Engineer: The site on this archaeal cyclophilin TM1367-like domain-containing protein mixes greasy side chains with polar and charged ones. How can a helical minibinder of 89 residues cover the first kind while satisfying the second?

The target sequence is MAQRNADKRSTGRRRRLEERTTAATDGGKPFSVSKILCKARVGSGGEATLGLFRHMAPLTVNAIVRALPLESRANVQPKTMVCLFTTVRVGVEKPRVKFARGDLAFLPSGALICIFAREVESDKPLNPLGRVEEGEEVFDRVRSGDVIRLALVP

The starting binder is SEKIKLYIEFIEELLDARLKAKNIKEFKREAQKIFKRFKKLIKFDKQEAQNVLFEVLEDVKDINVLLDLYEVLRELLIQVEEENAKENQ

Folding the sequences together gives this model.
């Protein structure tokens, strides 16, 4: 069976949302983008850029985006993770238990966004969200109680 | 303040209950008992509890303990908000 990456005629290309990005200069409207950029600003200083990937957990990512901008006081486990409580309510979606440094995940049962600082394995299923794109080291300096503001990158 | 000391004791009892529990169901049952007792001692405020939570749990190393505690604390704080909303009527 042949692999079909966006190499089809124009009607076929409509089925390949990520691949049609090279042809997606259609100029009209925002279209479904699999990667959404967010800026994380730390009140005590520093900023990072996060990439949220719809294909990893589309309902979860969409719900987080609808809640932006959001502000939360960080819960930090040094050298392990930074967690942000949210009001986002979604169920388990395409869950994983293993994550690496720079990965973002959502814990539905706690309404938490987690940003990992090292390899972790969770007993609980987490919805994968994406990863840190730039400024990852900012999260190494965040302390518990620091205010973090997440907002869409225009 | 004296209220801060009670929040610390509450969160420490939750941590101890998690470390002793055999599973999440047992932990949740014990957490509800602890919560009921502390509700007699403090009028819970979500923001105050969260501020103290950060300080107590910073030393916990096990991600699975942390995630269980965060899950249970979210559930308890939802109960606080619901109860406070009814009292304002």

Analyst: The structures here are computed, and every verdict on binding is a prediction from a modelled interface. Each candidate carries substitutions in the binder and is compared with the reference, the best design so far.

Engineer: Start with isoleucine 63 to leucine and leucine 67 to lysine, in helix 4. Ile63 rests on target Met81 and Val120, and Leu67 on target Leu107 and Lys124. Is this an upgrade?

Analyst: No, a large predicted downgrade, with no reliable placement on the target. A lysine among hydrophobic groups and beside target Lys124 is a plausible cause, but the altered branching at 63 may also matter.

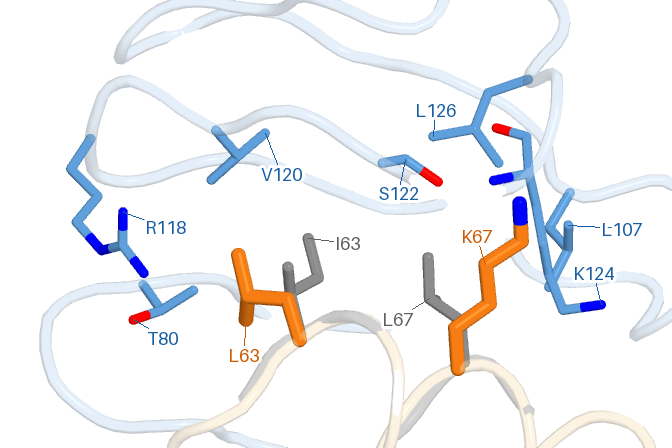
Isoleucine 63 to leucine and leucine 67 to lysine, overlaid on the earlier pose near target Leu107, Val120 and Lys124, with old side chains gray, new ones orange and target residues blue. The close-ups each come from a single predicted structure, whose polar contacts are dashed; the discussion ignores those that don't recur across predictions.

Engineer: Take phenylalanine 54 to alanine and arginine 74 to alanine. Phe54, in helix 3, lies against target Ser144 and Gly145. Arg74, in helix 4, hydrogen-bonds to the target's Ser109 backbone and touches Gly110 and Ala111, close to Arg89. Assess whether this damages binding.

Analyst: It doesn't; predicted binding improves, and this becomes the reference. Ala54 meets target Asn75, Ala74 keeps Gly110, and the binder's Lys61 backbone bonds to target Arg118. Relief of repulsion from Arg89 may help, as may shedding a bulky ring; the two cannot be separated.

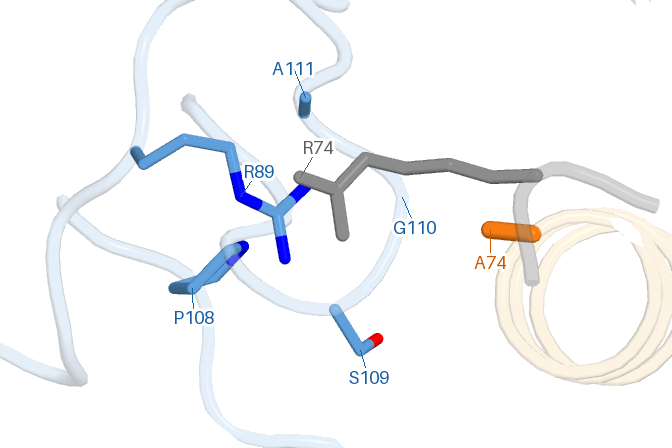
Arginine 74 to alanine, with target Arg89, Ser109 and Gly110.

Engineer: Leu66, in helix 4, sits against target Gln77 and Met81. After leucine 66 to glutamine, does the binder attach better?

Analyst: No, it is predicted to attach less well. Gln66 hydrogen-bonds to Gln77 but lets go of Met81. The new polar bond apparently fails to repay the lost hydrophobic contact.

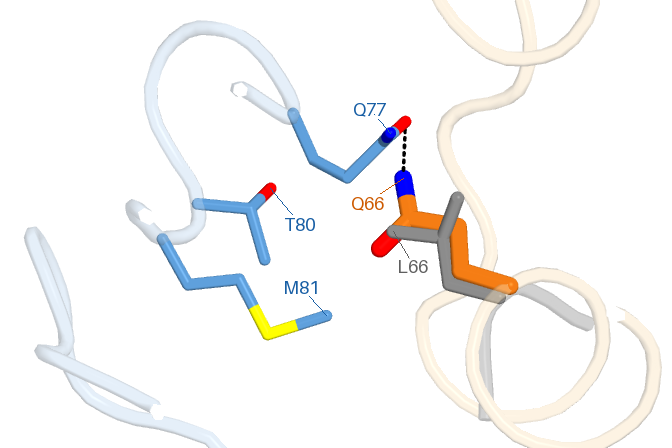
Leucine 66 to glutamine, with target Gln77, Thr80 and Met81.

Engineer: In helix 3, Gln50 leans on target Phe85, while Leu57 only grazes target Gln77. Do glutamine 50 to aspartate and leucine 57 to proline favour binding or disfavour it?

Analyst: They disfavour it in the prediction. Asp50 touches target Arg73 instead of Phe85, Pro57 still grazes Gln77, and binder Ala54 loses target Asn75. Proline may distort the helix, or aspartate may suit the aromatic surface poorly.

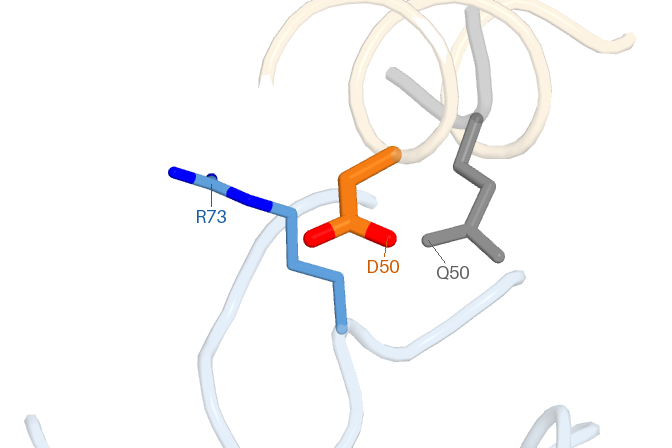
Glutamine 50 to aspartate near target Arg73, with the old binder overlaid on the new pose.

Engineer: Next come tyrosine 70 to aspartate and glutamate 71 to aspartate, in helix 4. Tyr70 covers target Asn75, Gln77, Met81, Cys83, Phe85 and Leu112, hydrogen-bonding to Gln77. Glu71 touches target Ser109 and forms a salt bridge with Lys124. An upgrade?

Analyst: No, a steep predicted downgrade, and no trustworthy pose emerges. A small charged group is probably a poor cover for that largely nonpolar patch, and the shorter acid at 71 may struggle to reach Lys124.

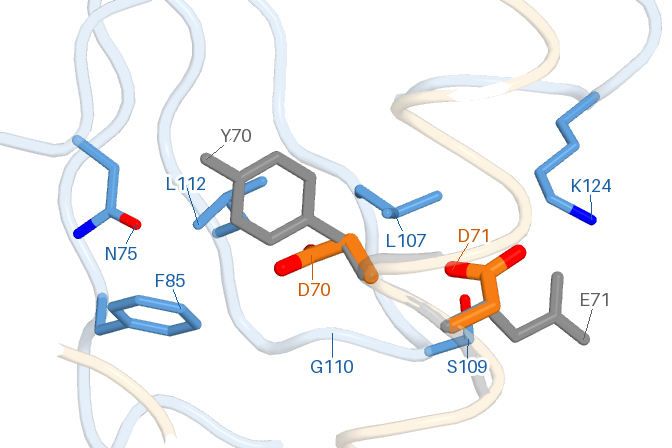
Tyrosine 70 and glutamate 71 to aspartate, overlaid on the earlier pose near target Phe85, Leu112 and Lys124.

Engineer: Consider alanine 54 to isoleucine with leucine 57 to phenylalanine. Ala54 contacts target Asn75, and Leu57 skims Gln77. Does this damage binding?

Analyst: It does; predicted binding suffers badly. Ile54 touches Asn75 and Ser144, and Phe57 remains marginal, but the binder loses contacts with target Phe85, Pro78 and Arg118. Extra bulk may shift helix 3, though this pair cannot show which substitution is responsible.

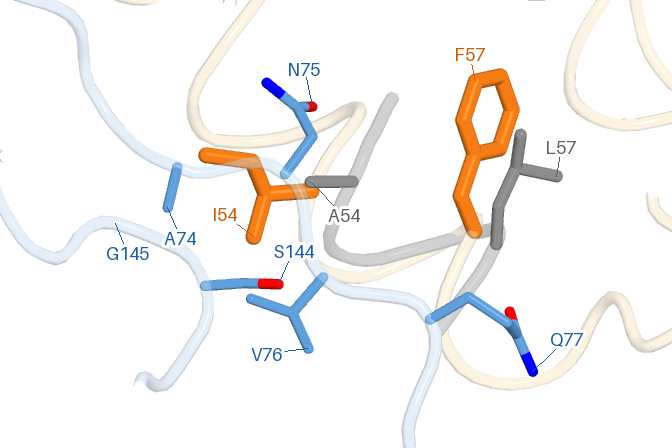
Alanine 54 to isoleucine and leucine 57 to phenylalanine, with target Asn75, Gln77 and Ser144.

Engineer: Asn51, in helix 3, hardly reaches target Arg73, and Ile78, in helix 4, hardly reaches target Arg89. With asparagine 51 to leucine and isoleucine 78 to leucine, is attachment better?

Analyst: Yes, the model has it attaching better, and both substitutions enter the reference. Leu51 brushes target Arg73, Ala74, Asn75, Ser144 and Gly145, Leu78 stays peripheral, and binder Leu67 gains target Met81. Broader coverage could contribute, as could leucine's preference for helices, but neither substitution can claim the gain alone.

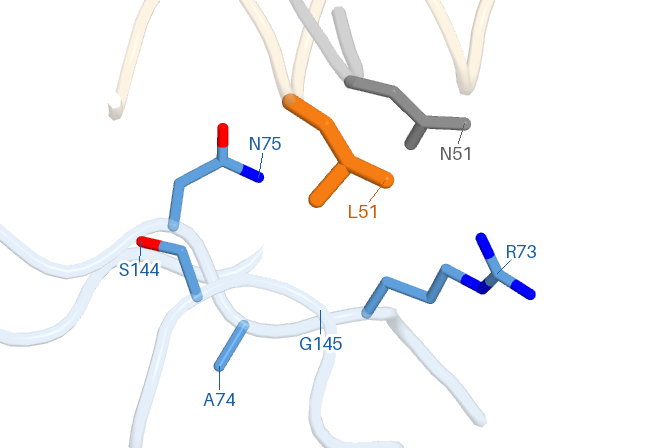
Asparagine 51 to leucine, with target Arg73, Asn75 and Ser144.

Engineer: Ile24, in helix 2, makes only glancing contact with target Lys124. Does isoleucine 24 to leucine favour binding or disfavour it?

Analyst: Neither, the prediction suggests, so Ile24 stays. Leucine is just as remote from Lys124, which probably explains why branching matters little here.

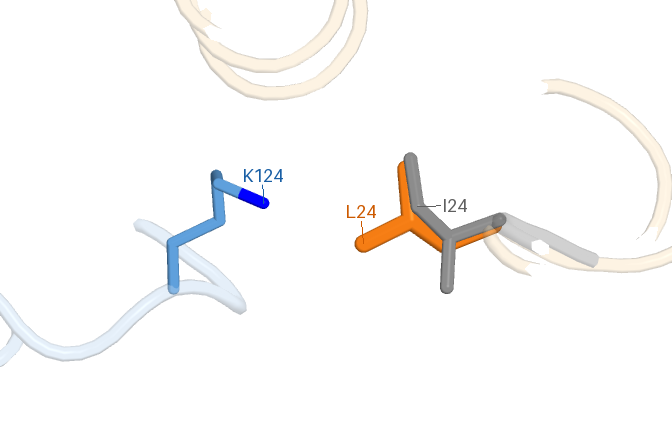
Isoleucine 24 to leucine, with target Lys124.

Engineer: At that same lightly touching position, is isoleucine 24 to phenylalanine an upgrade?

Analyst: No, more of a sidegrade in the model, and the reference stands. Even the ring scarcely meets target Lys124, so this position seems to lie at the fringe of the interface.

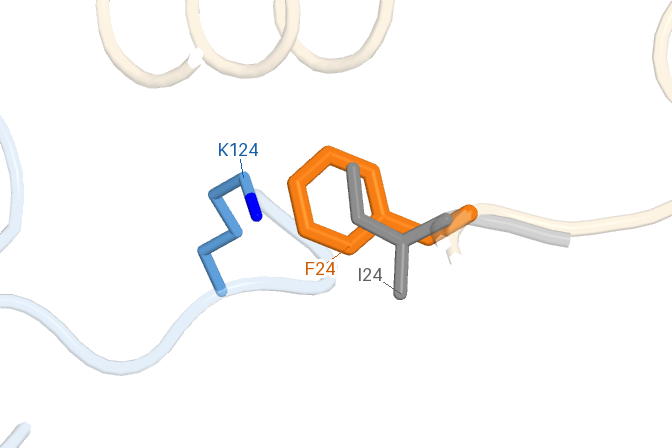
Isoleucine 24 to phenylalanine, with target Lys124.

Engineer: Now leucine 57 to phenylalanine alone, where the leucine just grazes target Gln77. Assess whether it damages binding.

Analyst: It does; computed binding falls sharply. Phe57 still only grazes Gln77, and binder Leu67 loses target Met81. Those contacts don't explain so large a drop; perhaps the ring disturbs the binder's own packing. This substitution could also account for the earlier loss alongside Ile54.

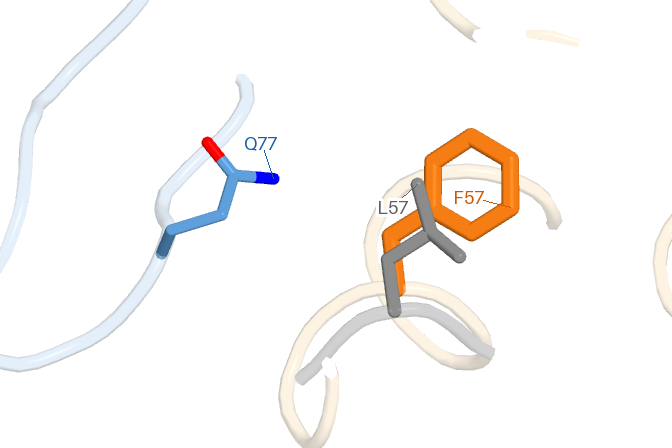
Leucine 57 to phenylalanine, with target Gln77.

Engineer: What about lysine 61 to serine and asparagine 64 to aspartate? Lys61, in a loop, bonds to the target's Pro78 backbone and, through its own backbone, to Arg118. Asn64, in helix 4, touches target Ser122 and Asp123 and bonds to the latter's backbone. Does the binder attach better?

Analyst: No, about as before by prediction, so neither is kept. Ser61 retains only the Arg118 bond. Asp64 keeps its bond to the Asp123 backbone and adds one to Ser122, but brings negative charge near Asp123. Gains and costs may cancel.

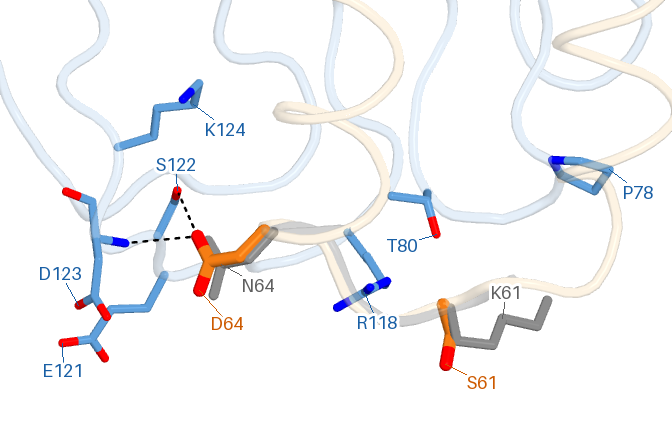
Lysine 61 to serine and asparagine 64 to aspartate, with target Pro78, Arg118, Ser122 and Asp123.

Engineer: Gln50 still rests on target Phe85. Does glutamine 50 to arginine favour binding or disfavour it?

Analyst: It favours predicted binding, and Arg50 joins the reference. It keeps Phe85, and both its backbone and binder Tyr70 gain hydrogen bonds to target Asn75, although binder Glu71 loses one to Ser109. A long, positively charged side chain can lie well against an aromatic ring, which may be the advantage.

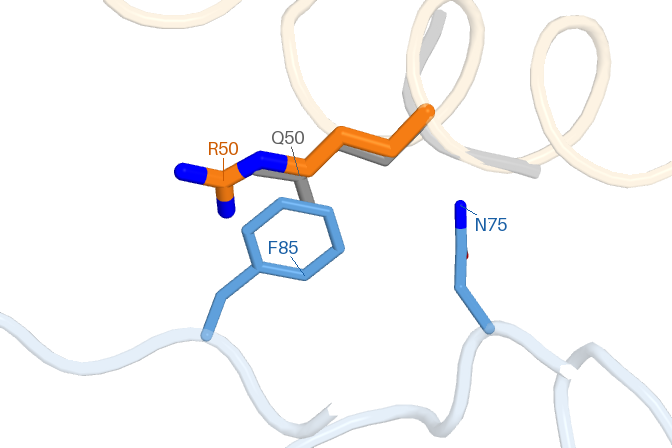
Glutamine 50 to arginine, with target Asn75 and Phe85.

Engineer: Take leucine 57 to proline with glutamate 71 to arginine. Leu57 skims target Gln77, while Glu71 touches target Ser109 and pairs with Lys124. Is that an upgrade?

Analyst: No, a major predicted downgrade. Arg71 keeps Ser109 but forfeits the salt bridge, Pro57 stays marginal, and binder Arg50 loses its bond to target Asn75. Reversing the charge near Lys124 is a likely cost, possibly compounded by proline in a helix.

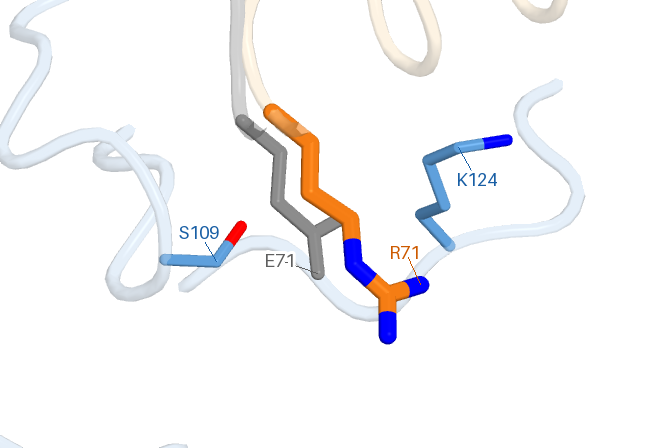
Glutamate 71 to arginine, with target Ser109 and Lys124.

Engineer: Consider asparagine 64 to threonine and tyrosine 70 to glutamine. Asn64 touches target Ser122 and bonds to Asp123's side chain and backbone. Tyr70 spans the patch around target Met81, Cys83, Phe85 and Leu112, bonding to Asn75 and Gln77. Does this damage binding?

Analyst: It does; modelled binding suffers. Thr64 keeps the bond to Asp123's backbone but loses the other bond and Ser122. Gln70 retains only the Asn75 bond and contact with Leu112. Losing the ring's coverage seems the likelier cause, though Thr64 may share in it.

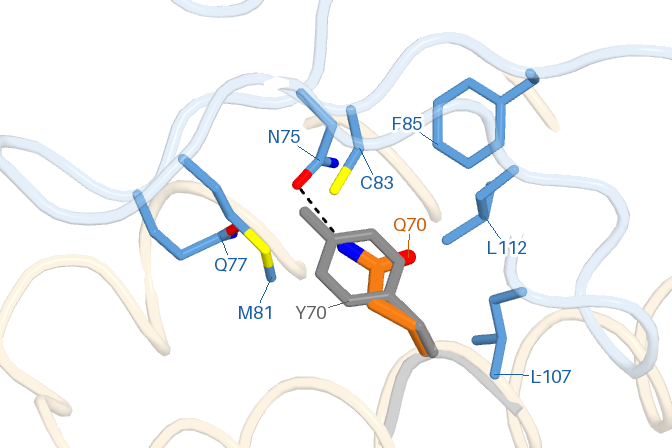
Tyrosine 70 to glutamine, with target Asn75, Met81, Phe85 and Leu112.

Engineer: Here the Lys61 backbone bonds to target Arg118, and Leu78 is barely in reach of target Arg89. After lysine 61 to serine and leucine 78 to glutamate, is attachment better?

Analyst: No, it is expected to be much the same, and the reference stays. Ser61 preserves the backbone bond, and Glu78 forms a salt bridge with Arg89. At the interface's edge, water may compete enough to leave that pairing little value.

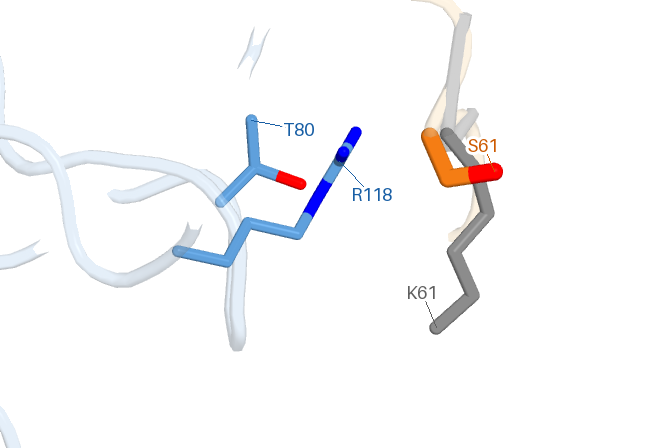
Lysine 61 to serine, with target Thr80 and Arg118.

Engineer: Which design comes out best overall?

Analyst: The one combining Arg50, Leu51, Ala54, Ala74 and Leu78. Its modelled interface is confident, and its predicted binding is far better than the starting binder's.

Its sequence is SEKIKLYIEFIEELLDARLKAKNIKEFKREAQKIFKRFKKLIKFDKQEARLVLAEVLEDVKDINVLLDLYEVLAELLLQVEEENAKENQ

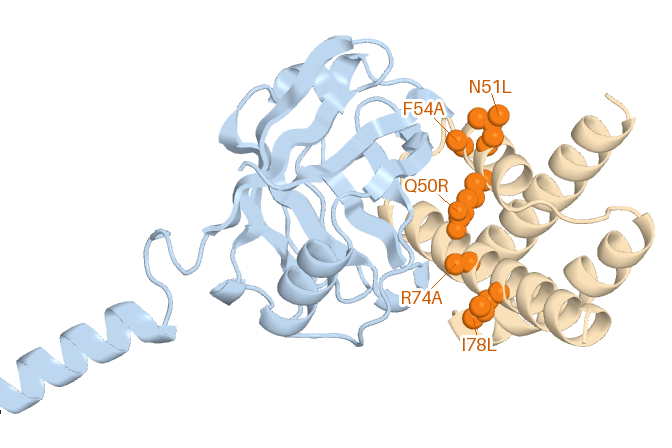
The final complex, with the target pale blue, the binder pale orange and side chains that differ from the start as orange spheres.

Engineer: So what does this target want from a binder?

Analyst: The predictions favour a hydrophobic face on helix 4: Ile63 and Leu66 against target Met81, Leu67 against target Lys124 and Leu126, and Tyr70 across the Phe85 patch, bonding to Asn75 and Gln77. Around it, they favour binder Asp68 and Glu71 pairing with target Lys124, and a hydrogen-bonding side chain at 64 facing target Asp123. On helix 3, they favour arginine at 50 over target Phe85 and leucine at 57. Alanines at 54 and 74 and leucines at 51 and 78 are supported only as pairs, while binder positions 24 and 61 look tolerant.

The clearest things to avoid are phenylalanine at 57 and glutamine at 66. Paired substitutions also warn against proline at 57, losing the ring at 70, and positive charge at 67 or 71, close to the target's Lys124.